The target was the ribonuclease VapC from Gammaproteobacteria, possibly a single domain of it.

Target sequence: MASIDTNVLVRFLINDDPEQFDMARNVIDAARKSSGLFICTSVILELEWVLRSRYALSKQEFIQVIIQLLETRELLFESEAILERALSLYQESNIDFADCIHVAVAMTHDQTPMYTFDRKASRTNGFSLPDVQQE

Starting binder, a 73-residue minibinder: NDDDSFLELLIMIFLMMIVVYIRRMKAAEENGDEELYEKYKKKLKRSFERLKELVKEEEEERERERERERERQ

Modelled complex:
Amino acid sequence: MASIDTNVLVRFLINDDPEQFDMARNVIDAARKSSGLFICTSVILELEWVLRSRYALSKQEFIQVIIQLLETRELLFESEAILERALSLYQESNIDFADCIHVAVAMTHDQTPMYTFDRKASRTNGFSLPDVQQE
Amino acid sequence: NDDDSFLELLIMIFLMMIVVYIRRMKAAEENGDEELYEKYKKKLKRSFERLKELVKEEEEERERERERERERQ
Repeated sequence: MASIDTNVLVRFLINDDPEQFDMARNVIDAARKSSGLFICTSVILELEWVLRSRYALSKQEFIQVIIQLLETRELLFESEAILERALSLYQESNIDFADCIHVAVAMTHDQTPMYTFDRKASRTNGFSLPDVQQE
Repeated sequence: NDDDSFLELLIMIFLMMIVVYIRRMKAAEENGDEELYEKYKKKLKRSFERLKELVKEEEEERERERERERERQ
């Protein structure tokens, strides 16, 4: 079993460097013959930034990429449950993907609410504004 | 059949990148950035060529499998 970083995954997805695309494809093809390739949750978080900021994917286009990645046999994720929960929050709200990941992790560990100063985010399940006055 | 999820991923990604490159070309055109426009036009053409190669590889593999089935029959 091996793992891949964000750069390898980007080269496979973006196909803007033919040599590096072929190398990334060879890695994924080899995974089909073995136990697959491991992808950390932090790699998916970084991937969102790269795809949205550098390659101008829309929110919906990014969601489709992650859905399809989750359906790919050759890829094994650190936690599919965290990614699925984060995607659900992301689809239902206007908070950014990083916060969806953060609160999904907190939910998985029973460590909610996540305190935030963002009033918009505080309306999303799992978040709260800090309470500056008690009793 | 057995390879459909990986092939479906590749096809979806190439189609998605085609859409992304078209959107980037439109933005470059609106900004008058001809150099960036031509950059994405080249990437778009390359994505189409890779998609065609992938589909051709799939068709050739399916034909080889049908030939093996006939030989076993």

Every structure here was computed, and every statement about binding rests on a prediction, not a measurement.

The binder's first helix lay along the target, with F6, L9, L10, I13 and M17 covering a hydrophobic patch that included target F12, L13, I14, I28 and L69. Farther along, binder R23 paired with target E61. The second helix added salt bridges to target D16, D22 and R25.

## Trial 1: E69M

Binder E69, in the second helix, had no lasting contact with the target. Methionine there was predicted to boost binding, and E69M was kept. The new side chain made no contact either, and binder M16 lost touch with target V65, so the contacts did not explain the gain.

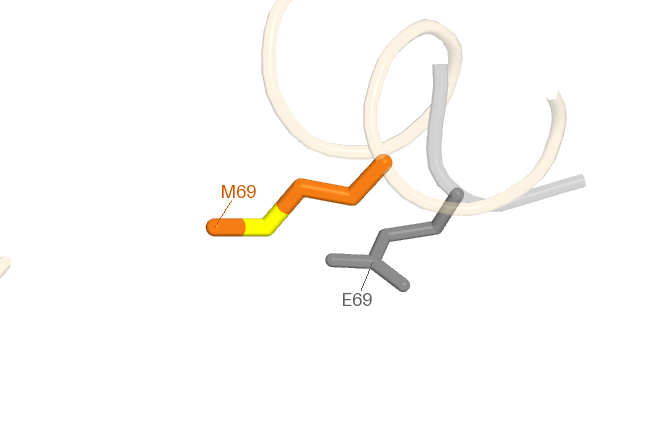
E69M, with the old binder overlaid on the new pose and no target residue near enough to draw; close-ups show old side chains gray, new ones orange and target residues blue. These views use one predicted model apiece and draw its polar contacts as dashes; the text goes by what most predictions agree on, which may be fewer bonds.

## Trial 2: I11V/M12V

Binder I11 did not engage the target, while M12 rested against target V65 and Q68. The pair was predicted to diminish binding and was dropped. The variant could not be placed reliably. Valine favors helices less than methionine does, but neither replacement was tested alone.

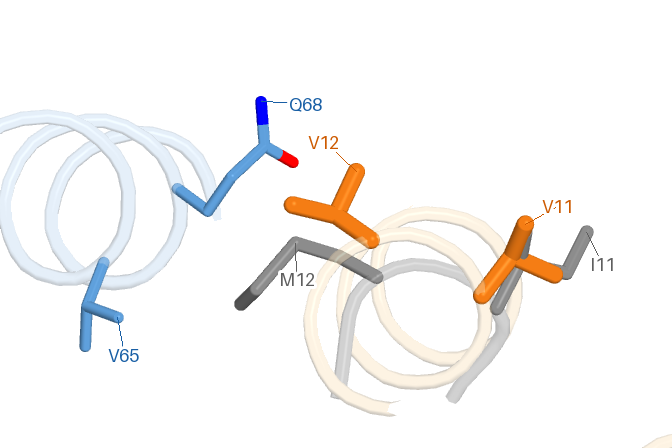
I11V/M12V beside target V65 and Q68.

## Trial 3: M17L

Binder M17 lay against target I14. The prediction was that leucine would diminish binding, so methionine stayed. With no trustworthy pose, the reason was only an inference: a flexible, unbranched chain may fit this spot better than a forked one of similar hydrophobicity.

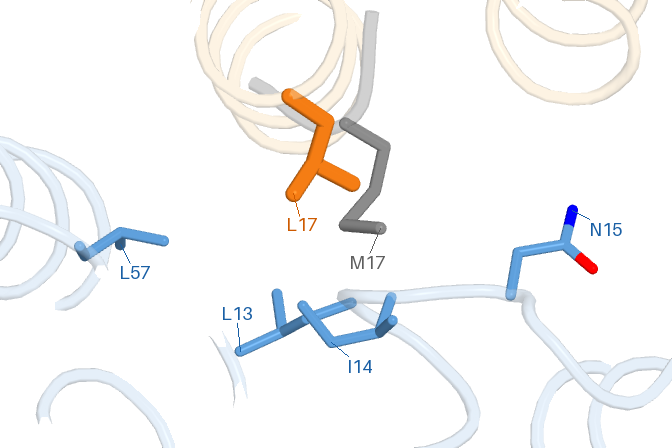
M17L among target L13, I14, N15 and L57.

## Trial 4: L10I/M16P/L54F/E58V

Binder L10 touched target F12, M16 touched L57, and L54 met F21 and R25. Binder E58 formed salt bridges with target R25 and R32, close to the like-charged D29. The set was predicted to diminish binding sharply and was discarded, leaving no dependable pose. Proline could have broken the main binding helix, though the lost salt bridges or altered packing may also have mattered.

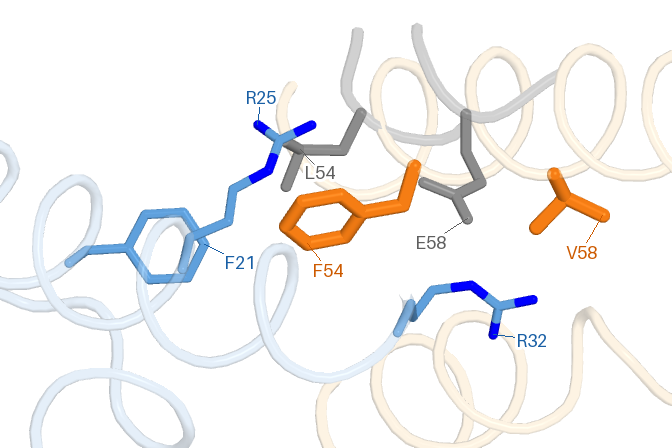
L54F and E58V near target F21, R25 and R32.

## Trial 5: F14L/R23F

Binder F14 sat against target N15 and F21, while R23 bridged to E61 and hydrogen-bonded to the A56 backbone. A large drop in binding was predicted, and the incumbent stood. The complex was too uncertain to read. Phenylalanine could make neither of arginine's polar links, a plausible cost that could not be separated from F14L.

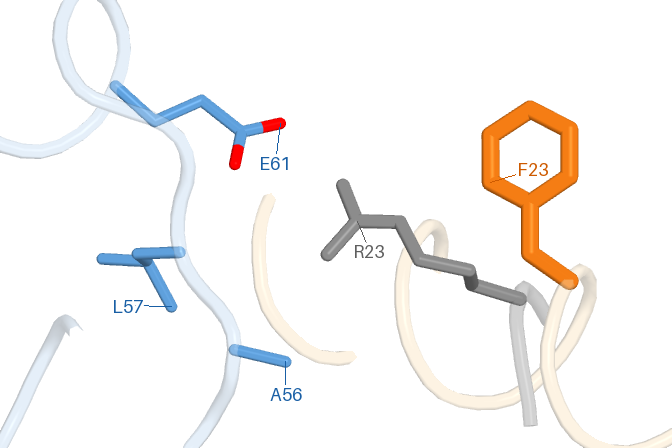
R23F beside target A56, L57 and E61.

## Trial 6: F14K

The binder's F14 ring, lying on target N15 and F21, gave way to lysine. This was predicted to boost binding and became the incumbent. K14 leaned on target N15 and hydrogen-bonded to the backbone of I14 and N15. The pose shifted: binder L10 reached target F21, while L9 traded F12 and T72 for L13. Exposed backbone carbonyls at the patch's edge probably suited an amine better than a hydrophobic group.

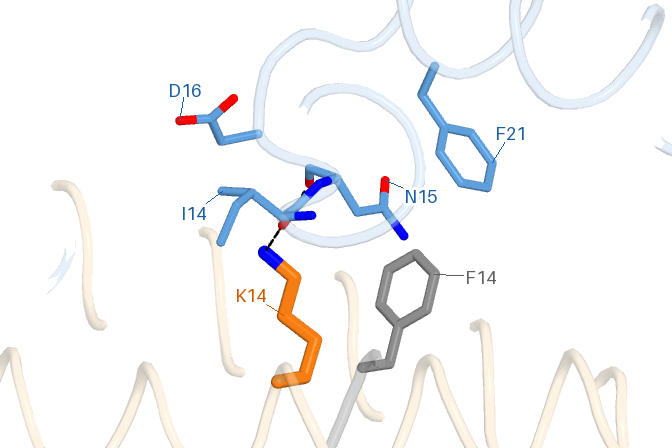
F14K near target I14, N15, D16 and F21.

## Trial 7: M16V/R24L

Binder M16 spanned target L57, E61 and V65, and R24 only grazed R54 and A56. Together the replacements were predicted to boost binding, and both were carried forward. V16 retained target L57 and E61, and L24 settled against A56. Binder V20 gained target L57 and S5 gained hydrogen bonds to the R73 backbone and E74, while F6 lost T72 and E74. Compact hydrophobic side chains may have seated the helix better, but neither replacement could be credited alone.

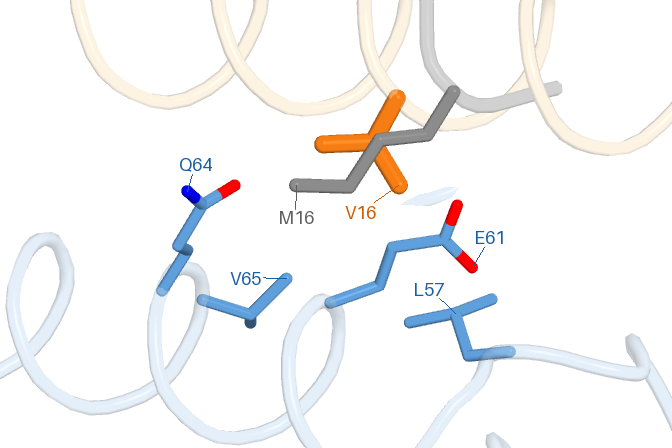
M16V beside target L57, E61, Q64 and V65.

## Trial 8: D4P/F6L/M12V/R50Q

Binder D4 paired with target R32 but lay near the acidic E74. Binder F6 touched target F12 and I28, M12 touched V65 and Q68, and R50 touched F21. This combination, predicted to boost binding, became the incumbent.

P4 made no lasting contact. L6 held target F12 and I28 and added E74, V12 kept Q68, and Q50 hydrogen-bonded to the N15 backbone. That bond or leucine's fit might have helped, and proline is easily accommodated just before a helix. M12V was evidently tolerable here, despite its part in trial 2.

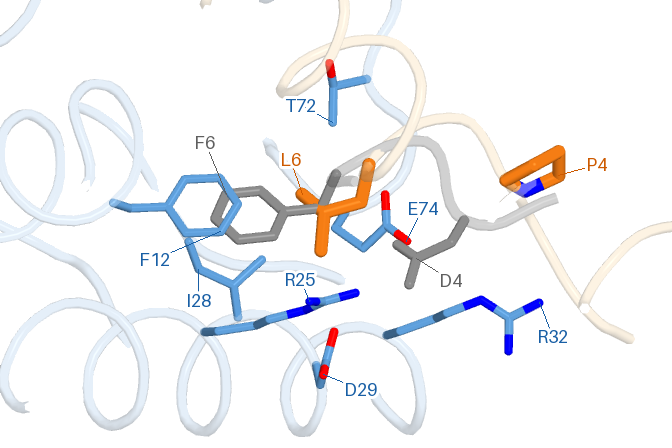
F6L and D4P with target F12, R25, I28, D29, R32, T72 and E74.

## Trial 9: D2E/L9P/R23G/L24A

Binder D2 was free of the target, whereas L9 nestled among target L13, Q68, L69 and T72. Binder R23 held target E61 and the A56 backbone, and L24 covered A56. The changes were predicted to diminish binding greatly and were rejected. No credible pose emerged. Proline and glycine both destabilize helices, and here they also removed well-connected side chains, so several causes were plausible.

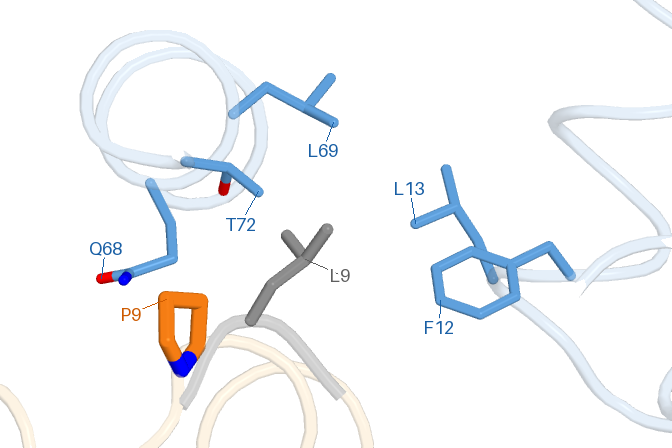
L9P, overlaid on the earlier design's pose, with target F12, L13, Q68, L69 and T72.

## Trial 10: D3P

Binder D3 formed a salt bridge with target R73, near the like-charged E74. Proline left predicted binding about the same and was not adopted. P3 merely brushed R73, while binder R46 gained hydrogen bonds to the target's N15 and D16 backbone. Losing an attraction and a repulsion together may have evened out.

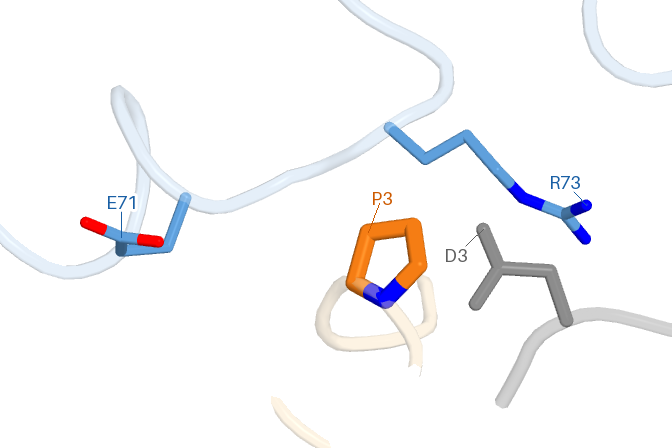
D3P near target E71 and R73, with the old binder overlaid on the new pose.

## Trial 11: E57A

Binder E57 paired with target R25. With alanine, predicted binding barely moved, and the incumbent remained. A57 made no contact, and binder S5 lost its hydrogen bond to target E74. The salt bridge apparently added little, as is common for pairs exposed to water.

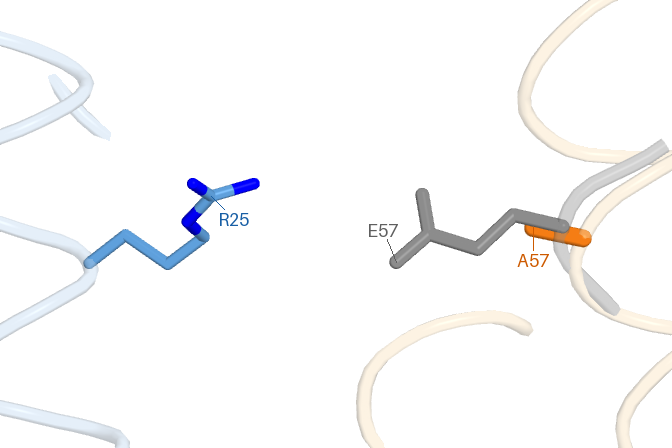
E57A opposite target R25.

## Trial 12: D3P/R46H

Binder D3 was bridged to target R73, and R46 skimmed N15 and P18. The pair was predicted to leave binding essentially unchanged and was set aside. P3 again grazed R73, and H46 was out of contact, suggesting that neither original side chain was essential.

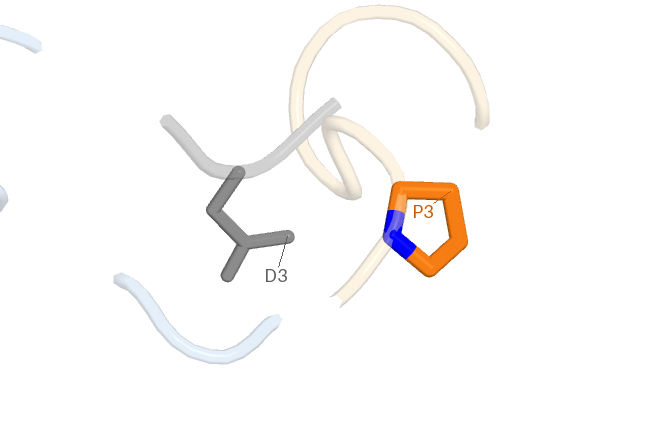
D3P, with the old binder overlaid on the new pose and no target residue within drawing range.

## Trial 13: V19Q

Binder V19 made glancing contact with target E61. Glutamine made no appreciable difference to predicted binding, so valine stayed. Q19 touched E61 just as lightly, consistent with a tolerant position on the rim.

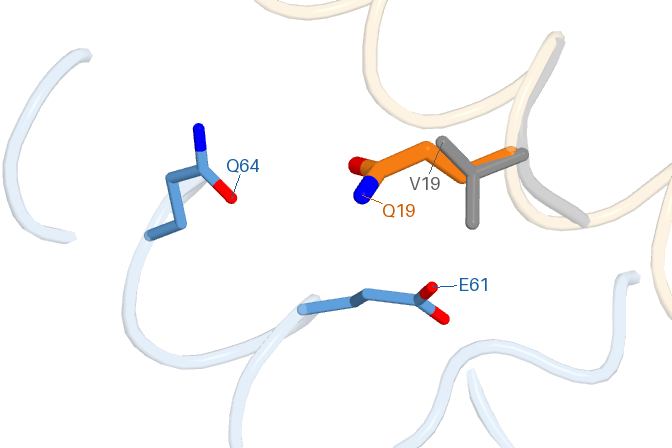
V19Q near target E61 and Q64.

## Trial 14: K14M/V16W

Binder K14 hydrogen-bonded to the backbone of target I14, and V16 sat against L57 and E61. These replacements were predicted to diminish binding severely and were not kept. The binder's placement became unreliable. Methionine lacked lysine's amine, and tryptophan may have crowded a site that had accepted methionine and valine. Either could have been responsible.

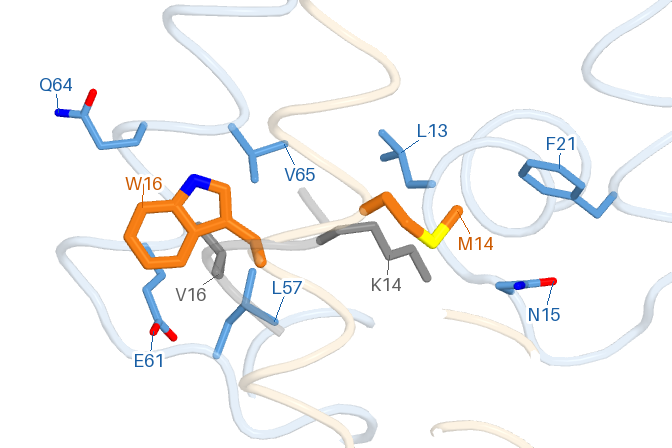
K14M/V16W among target L13, N15, F21, L57, E61, Q64 and V65.

## Trial 15: E8R

Binder E8 just reached target Q68. Reversing its charge had little effect on predicted binding, and the incumbent was retained. R8 also only grazed Q68, a neutral partner unlikely to care much about charge.

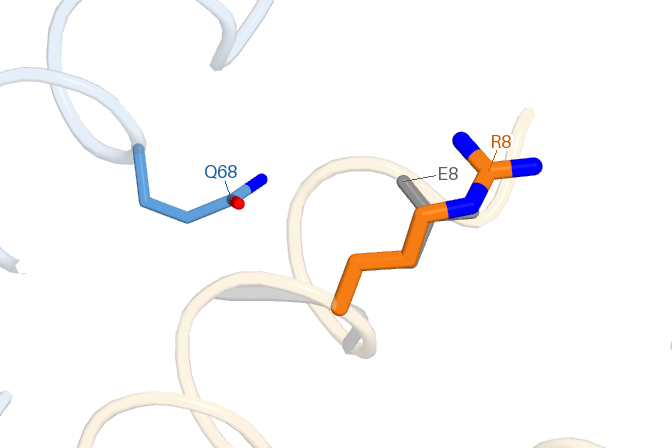
E8R beside target Q68.

## Trial 16: E34K

Binder E34, in the second helix, lay clear of the target. Predicted binding held level with lysine, which was not carried forward. K34 also stayed clear, probably explaining the indifference, although binder R46 gained a hydrogen bond to the target's D16 backbone.

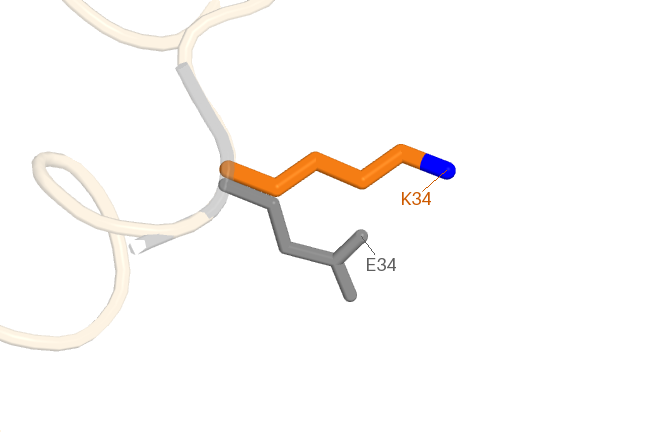
E34K, with no target residue close enough to show.

## The final design and the target's preferences

The best design came from trial 8 and carried D4P/F6L/M12V/F14K/M16V/R24L/R50Q/E69M. It had a confidently modelled interface and was predicted to bind far better than the start.

Final binder: NDDPSLLELLIVIKLVMIVVYIRLMKAAEENGDEELYEKYKKKLKRSFEQLKELVKEEEEERERERERMRERQ

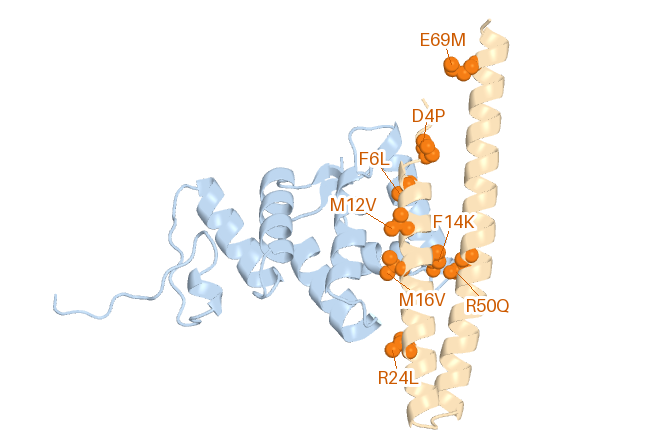
The final complex, with the target pale blue, the binder pale orange and side chains changed from the start as orange spheres.

The predictions favored an unbroken first helix with an aliphatic face. Binder L6, L9, L10 and I13 covered the patch around target F12, L13, F21, I28, V65 and L69, while V16, V20 and L24 continued the strip toward L57 and A56. At binder position 17, methionine was preferred to leucine.

Around that strip, the favored design offered hydrogen-bond donors to the target's backbone: binder K14 to I14, Q50 to N15, S5 to R73, and R23 to A56 alongside its salt bridge with E61. Of these, only K14 was supported by a single replacement. The salt bridges from binder D3 and E57 seemed individually dispensable, and positions 8, 19 and 34 tolerated the changes tried.

The predictions argued against proline or glycine within the first helix, hydrophobic residues at binder position 14, tryptophan at 16 and loss of R23, although most of those warnings came from combined replacements.